User: The target is a DUF4258 domain-containing protein from Cyanophyceae.

Target sequence: MENFRYQLTEHASEQVSKRNIQLEWIEQVLQSPIKTKPDDKDPELRAAYGVIPEKDDRILRVVYNFTVEPWKIVTAHFDRNATSKHKRGLL

Starting nanobody, numbered sequentially along the chain: QLQLVESGGGLVQAGGSLRLSCTASGSANSMGWFRQGPGKEREFVASIDVATGTTYYVDSVKGRFTISRDNAKNTLYLQMNSLKSEDTAVYYCAAFVLEGGILSVHWGKGTRVTVSS

A model of the two together, with the target as the first chain:
């Protein structure tokens, strides 16, 4: 089991606090995403999508810069469209 | 460096109970339990926000497992009642520290729980 570190941008820190996103959910998504995709505009960024079982299997979307150490988390939020797609087997 | 030491795992019959403990060498923003069953990915079990005491549970353990924390001993507990064979797993304590914009995730080595039918 590896210990991990992530850096949160000021924006991501605000989103985590404002939206009451638990720190363990970020780890769950980054370690076990059901889908990742590159950002359309910024090649250093990826979006990871993960299921949060304790929130009725809603999908948390975490955007991060994987080209730096530690990885830099840019934003995090529950994605309603991704949640709907996942529940229909389409994500 | 934050260190986590788990204990309390073992062999128990279905319907039985176990209490897991995890002692931390320092403080964290939240702590929790994850588990990995045979041939499965690691999954979330339960967590507690240290400052507020708010708890979260995966649906499959609600009503059977209780997470709690002793602030004075810096120790996290998982009381597991009405155990089922599907609860068989290695249980890992985790601690989440957010400080100076850095989220640090710390893991224990795990304690094995085997539930026999």
């Amino acid at each position: 089991m590896e210990n991990f570190r992530y850096q949160l941008t000021e924006h991501a820190s605000e989103q985590v606090s404002k939206r009451n996103i638990q720190l363990e959910w970020i780890e769950q998504v980054l370690q076990s995403p059901i889908k990742t995709k590159p950002d359309d505009k910024d090649p250093e960024l990826r979006a990871a999508y993960g299921v949060i079982p304790e929130k009725d299997d809603r999908i948390l979307r975490v955007v991060y810069n994987f080209t730096v150490e530690p990885w830099k988390i840019v934003t995090a939020h529950f994605d309603r469209n991704a949640t709907s797609k996942h529940k229909r087997g389409l994500l | 460096q934050l260190q986590l030491v788990e204990s309390g795992g073992g062999l128990v019959q279905a319907g039985g109970s176990l209490r897991l403990s995890c002692t931390a060498s320092g403080s964290a923003n939240s702590m929790g339990w994850f588990r990995q069953g045979p041939g499965k990915e690691r999954e979330f079990v339960a967590s507690i926000d240290v400052a507020t005491g708010t708890t979260y549970y995966v649906d499959s353990v609600k009503g059977r497992f209780t997470i709690s924390r002793d602030n004075a001993k810096n120790t996290l507990y998982l009381q597991m009642n009405s155990l089922k064979s599907e609860d068989t797993a290695v249980y890992y304590c985790a601690a989440f520290v957010l400080e100076g914009g850095i989220l640090s995730v710390h893991w224990g080595k795990g304690t094995r729980v085997t539930v026999s039918s």

Reply: Every structure and outcome here is a computer prediction, with nothing measured in a lab.

User: The first round is S30->I in the binder, where serine hydrogen-bonds to target E24. What happens?

Reply: Predicted affinity falls sharply, and the starting design remains the incumbent. The variant cannot be placed reliably on the target. Isoleucine has no hydroxyl to offer the glutamate, so a likely cause is the exchange of a hydrogen bond for nonpolar bulk.

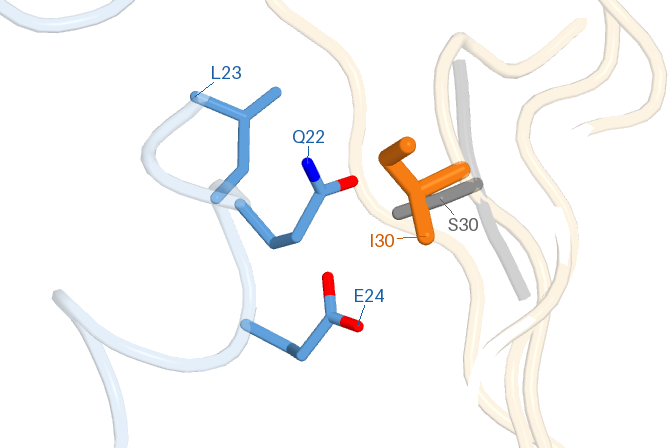
Binder S30->I, with the old side chain in gray, the new one in orange and target Q22, L23 and E24 in blue. In every panel, a dashed line is a polar contact in that particular model; the description keeps to bonds found in a majority of the models.

User: What about S30->V with S104->D? Binder S30 bonds to target E24, while binder S104 only grazes target F4 and R5.

Reply: The pair ranks lower and is dropped. Its binding geometry is uncertain. Valine's side chain also cannot form the hydrogen bond, which may contribute, but the effects of the two substitutions cannot be separated.

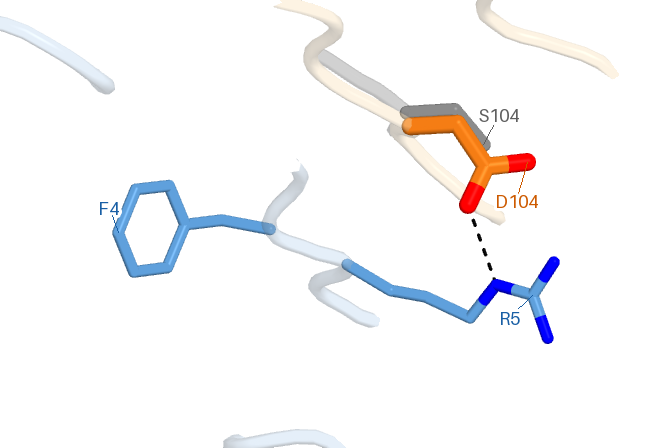
Binder S104->D beside target F4 and R5.

User: And S30->N, replacing that same partner of target E24?

Reply: This ranks better and becomes the incumbent. Binder N30 keeps the hydrogen bond to target E24, rests against that residue and adds a bond to target Q22. The amide probably suits this polar patch because it reaches farther than a hydroxyl and can engage both neighbors.

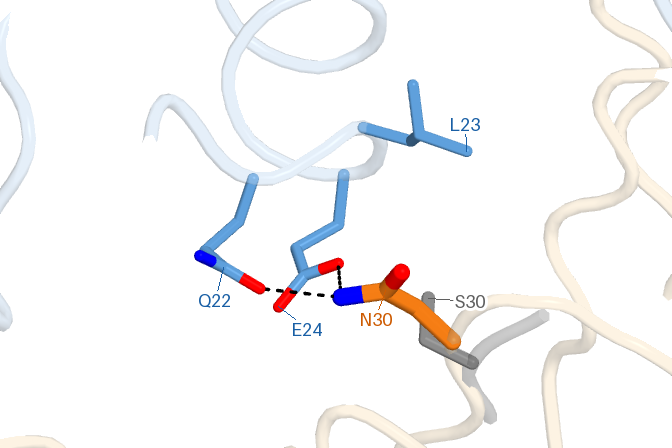
Binder S30->N with target Q22, L23 and E24.

User: Binder F96 lies against target L23, E24 and E27. How does F96->R fare?

Reply: It is expected to reduce affinity greatly, so F96 stays. No dependable pose emerges. Although arginine complements the glutamates in charge, the site may need a flat, nonpolar ring to cover the leucine and the glutamates' carbon stems.

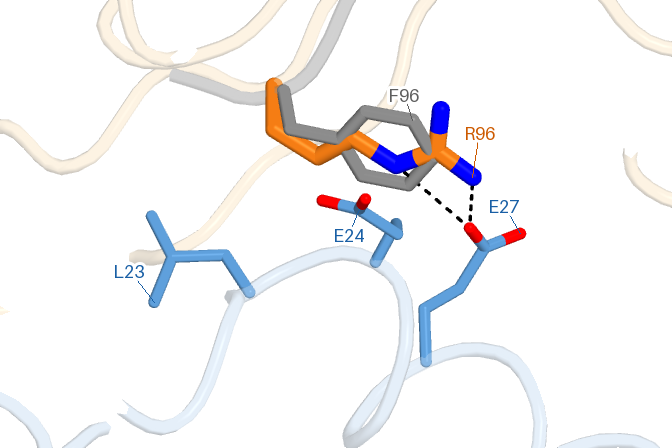
Binder F96->R with target L23, E24 and E27.

User: Next comes S47->R with H106->R. Binder S47 touches and hydrogen-bonds to target E24, and binder H106 brushes target N3.

Reply: The variant ranks far worse, and neither substitution is kept. Its placement is too uncertain to give contacts. Arginine might crowd the space where the small S47 fits, though either change could be responsible.

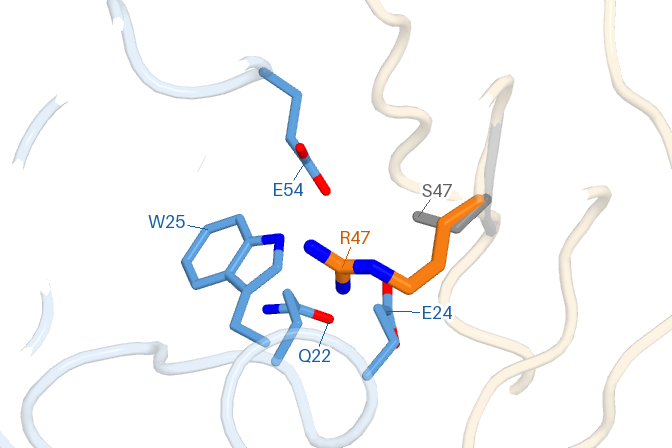
Binder S47->R, laid onto the earlier design's pose, with target Q22, E24, W25 and E54.

User: Binder G101 makes a backbone-to-backbone hydrogen bond with target L8. What does G101->L do?

Reply: Predicted affinity rises, and L101 joins N30 in the incumbent. The backbone bond persists, and the new side chain lies against target L8 and E10, although binder I102 loses contact with target R5. Leucine plausibly helps by covering surface that glycine leaves bare.

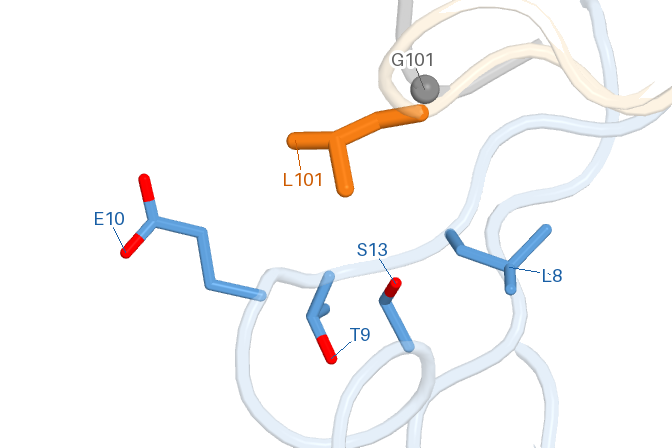
Binder G101->L with target L8, T9, E10 and S13.

User: How about V105->W? The binder's valine pairs its backbone with that of target F4 and touches target E27.

Reply: That ranks lower, so V105 is retained. Tryptophan keeps both interactions and adds packing against target F4 and Y6. Binder R42 gains a salt bridge to target E27, and binder L103 reaches target L8. However, binder Y56 loses its hydrogen bond to target Q22, and binder L98 leaves target L23. The large ring may shift the fit at a cost that outweighs the added contacts.

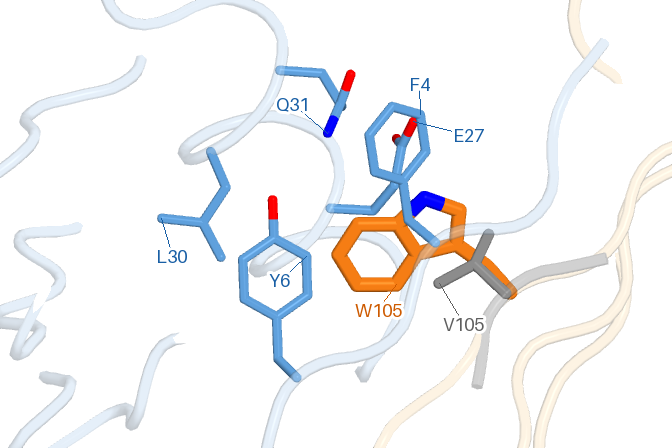
Binder V105->W with target F4, Y6, E27, L30 and Q31.

User: Now Y56->K with F96->V. Binder Y56 hydrogen-bonds to target Q22 and lies against Q22, W25 and E54, while binder F96 covers target L23, E24 and E27.

Reply: Predicted affinity falls steeply, and the incumbent stands. Binder K56 forms a salt bridge with target E54 but gives up its other partners, and binder V96 reaches only target L23. Binder L103 and S104 gain some packing, but binder N30 loses its bond to target Q22, and binder F34 and F44 part from target Q28 and E54, respectively. A salt bridge apparently cannot make up for removing both rings, though each substitution's share is unknown.

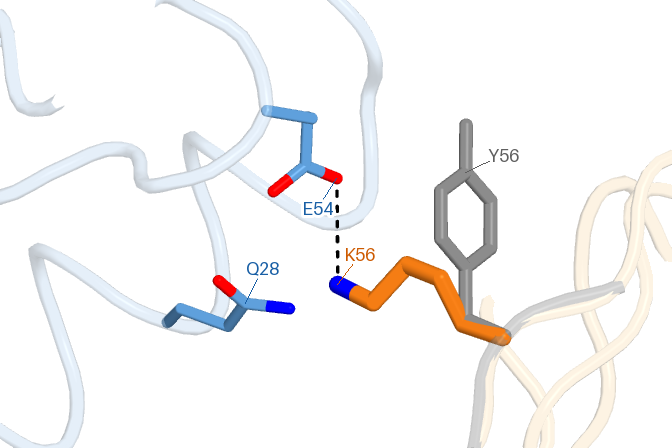
Binder Y56->K, with the old binder laid onto the new pose, near target Q28 and E54.

User: What of D49->N with G100->D? Binder D49 only skims target Q22, and binder G100 has no consistent target contact.

Reply: Together they are expected to enhance affinity, and both enter the incumbent. Binder N49 hydrogen-bonds to target Q22, while binder D100 finds no regular partner. Binder R42 gains a salt bridge to target E27, binder Y56 loses its bond to target Q22, and binder L101 stops packing against target L8. A neutral amide may suit this acidic neighborhood better than aspartate, but neither substitution can be credited alone.

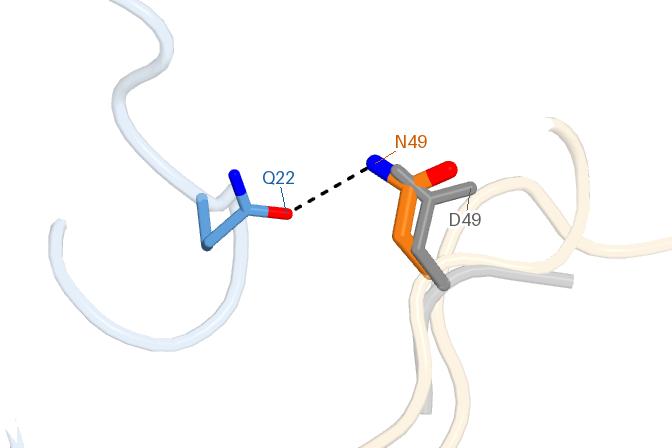
Binder D49->N beside target Q22.

User: Then N29->D with N30->V? Binder N29 rests on target L23, and binder N30 bonds to target Q22 and E24.

Reply: This design ranks much lower and is set aside. Binder D29 and V30 make only glancing contact with target L23 and E24, respectively, and binder N49 loses its bond to target Q22. The polar network seems to unravel, though this round cannot assign the loss to one substitution.

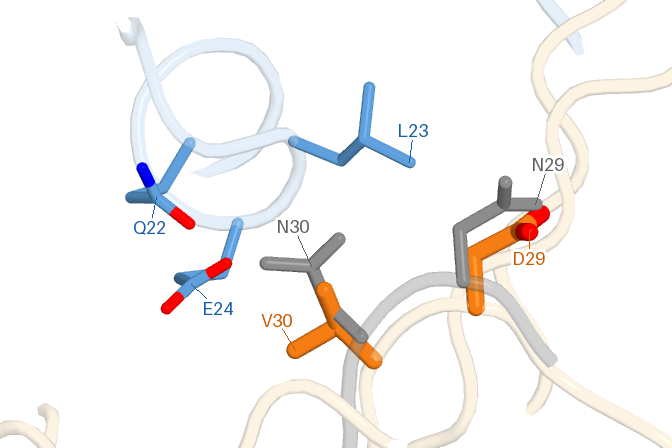
Binder N29->D and N30->V with target Q22, L23 and E24.

User: Binder L98 sits against target L8 and L23. What follows from L98->I?

Reply: Predicted affinity falls, so leucine stays. Isoleucine touches the same target residues, and the contacts do not explain the difference. Branching closer to the backbone may fit this loop less comfortably.

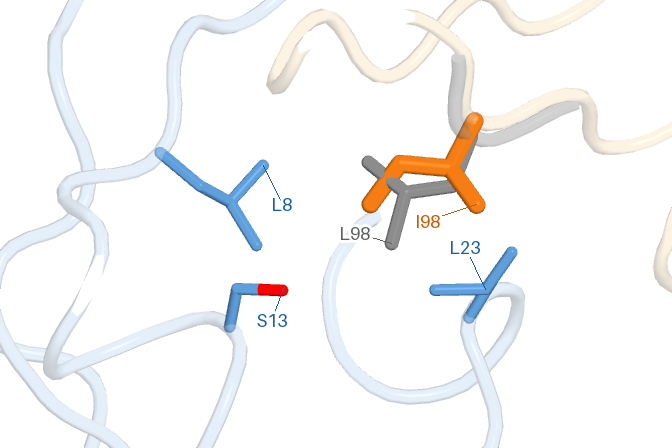
Binder L98->I with target L8, S13 and L23.

User: And F96->P, replacing the binder ring that covers target L23, E24 and E27?

Reply: Proline ranks far worse and is not adopted. The prediction settles on no trustworthy arrangement. Proline may distort the backbone, but loss of the aromatic surface is an explanation that also fits the arginine and valine variants.

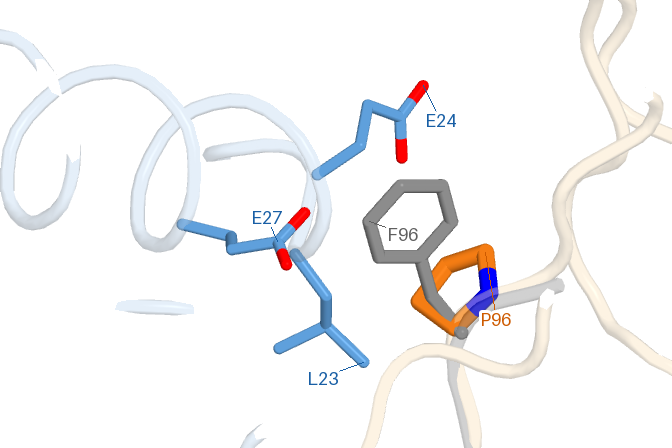
Binder F96->P with target L23, E24 and E27.

User: What does N30->V do alone, given the binder asparagine's bonds to target Q22 and E24?

Reply: It is expected to reduce affinity sharply, leaving the incumbent in place. Valine scarcely reaches target E24, and binder N49 again loses its bond to target Q22. This substitution thus produces a large predicted loss without N29->D, suggesting that binder N30 also helps organize the neighboring bond.

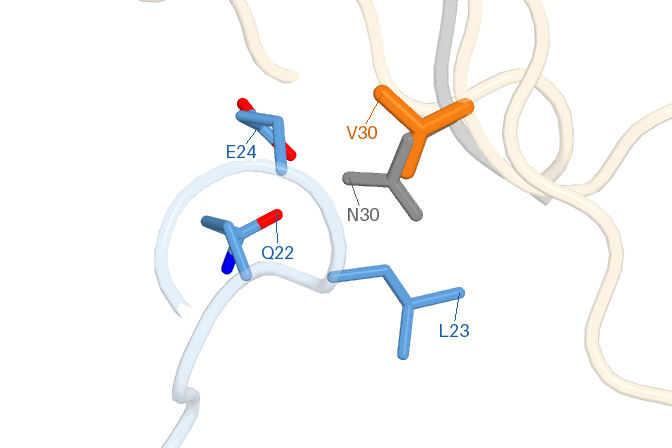
Binder N30->V with target Q22, L23 and E24.

User: How does N30->L compare, starting from those same hydrogen bonds?

Reply: It too ranks far below the incumbent, so N30 is kept. Leucine lies against target Q22 and E24 without hydrogen-bonding to them. Binder F44 gains packing against target E24 as binder S47 loses it, binder N29 leaves target L23, and binder N49 no longer bonds to target Q22. Filling the space appears insufficient without a polar group.

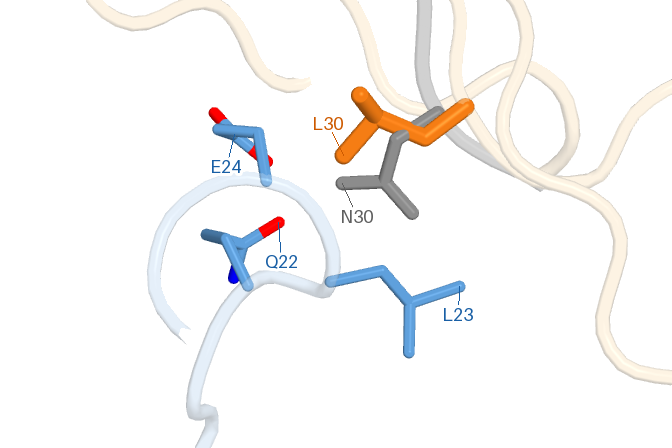
Binder N30->L with target Q22, L23 and E24.

User: Binder T52 has no lasting contact with the target. What about T52->S?

Reply: Predicted affinity is essentially unchanged, and the incumbent keeps T52. Serine makes no lasting contact either, so the missing methyl group probably matters little to the interface.

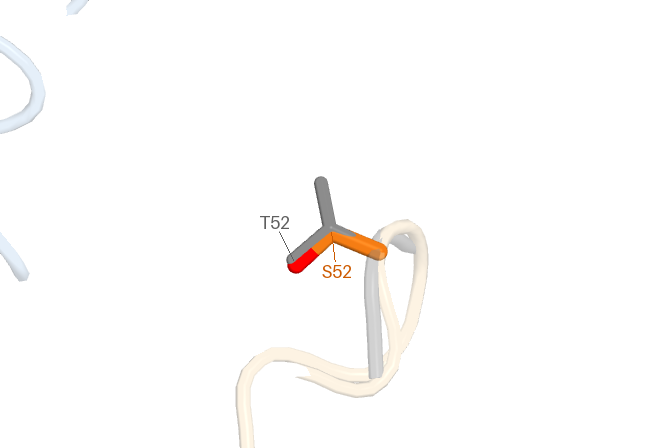
Binder T52->S, with no target residue close enough to be drawn.

User: And L101->V with L103->M? Binder L101 pairs backbones with target L8 and touches target E10. Binder L103 pairs backbones with target Y6 and nestles against target Y6, L23 and I26.

Reply: The combination ranks worse, and both leucines stay. The backbone bonds survive and methionine keeps the same partners, but valine no longer reaches target E10. Binder R42 loses its salt bridge to target E27, binder L98 leaves target L23, and binder D59 approaches the like-charged target D56. Altered loop packing may shift the whole binder, though neither substitution is tested alone.

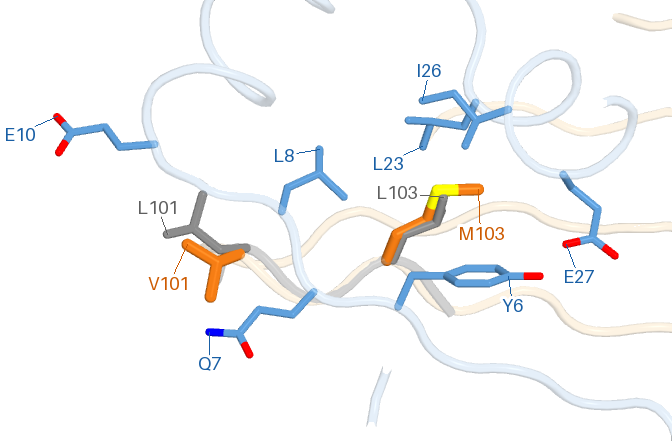
Binder L101->V and L103->M with target Y6, Q7, L8, E10, L23, I26 and E27.

User: Which design ranks highest overall?

Reply: The one carrying S30->N, D49->N, G100->D and G101->L. It ranks far higher than the start, and its interface is predicted with confidence.

Final sequence: QLQLVESGGGLVQAGGSLRLSCTASGSANNMGWFRQGPGKEREFVASINVATGTTYYVDSVKGRFTISRDNAKNTLYLQMNSLKSEDTAVYYCAAFVLEDLILSVHWGKGTRVTVSS

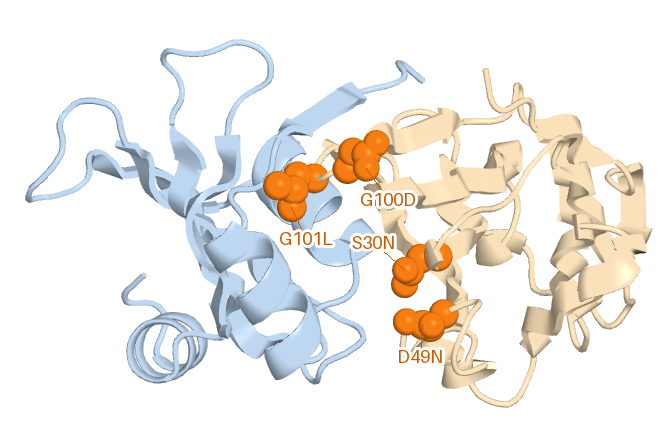
The final complex, with the target in pale blue, the binder in pale orange and side chains that differ from the start as orange spheres.

User: What does this target want from a binder?

Reply: The predictions favor compact, neutral hydrogen-bonding side chains facing target Q22 and E24. Asparagine at binder position 30 has the clearest support. Binder S47 and N49 belong to the same network, though both positions are changed only in paired substitutions.

They also favor nonpolar packing around target L23, supplied by binder F96, L98 and L103, with binder Y56 laying its ring against target W25 and E54. Binder positions 101, 103 and 105 pair their backbones with target L8, Y6 and F4, respectively. Along that stretch, leucine ranks above glycine at 101 and valine above tryptophan at 105.

In the binder, the predictions argue against nonpolar residues at 30, removing the aromatic ring at 96, isoleucine at 98 and tryptophan's bulk at 105. Nearby target glutamates are not reason enough to add positive charge, since every variant that introduces arginine or lysine ranks far worse.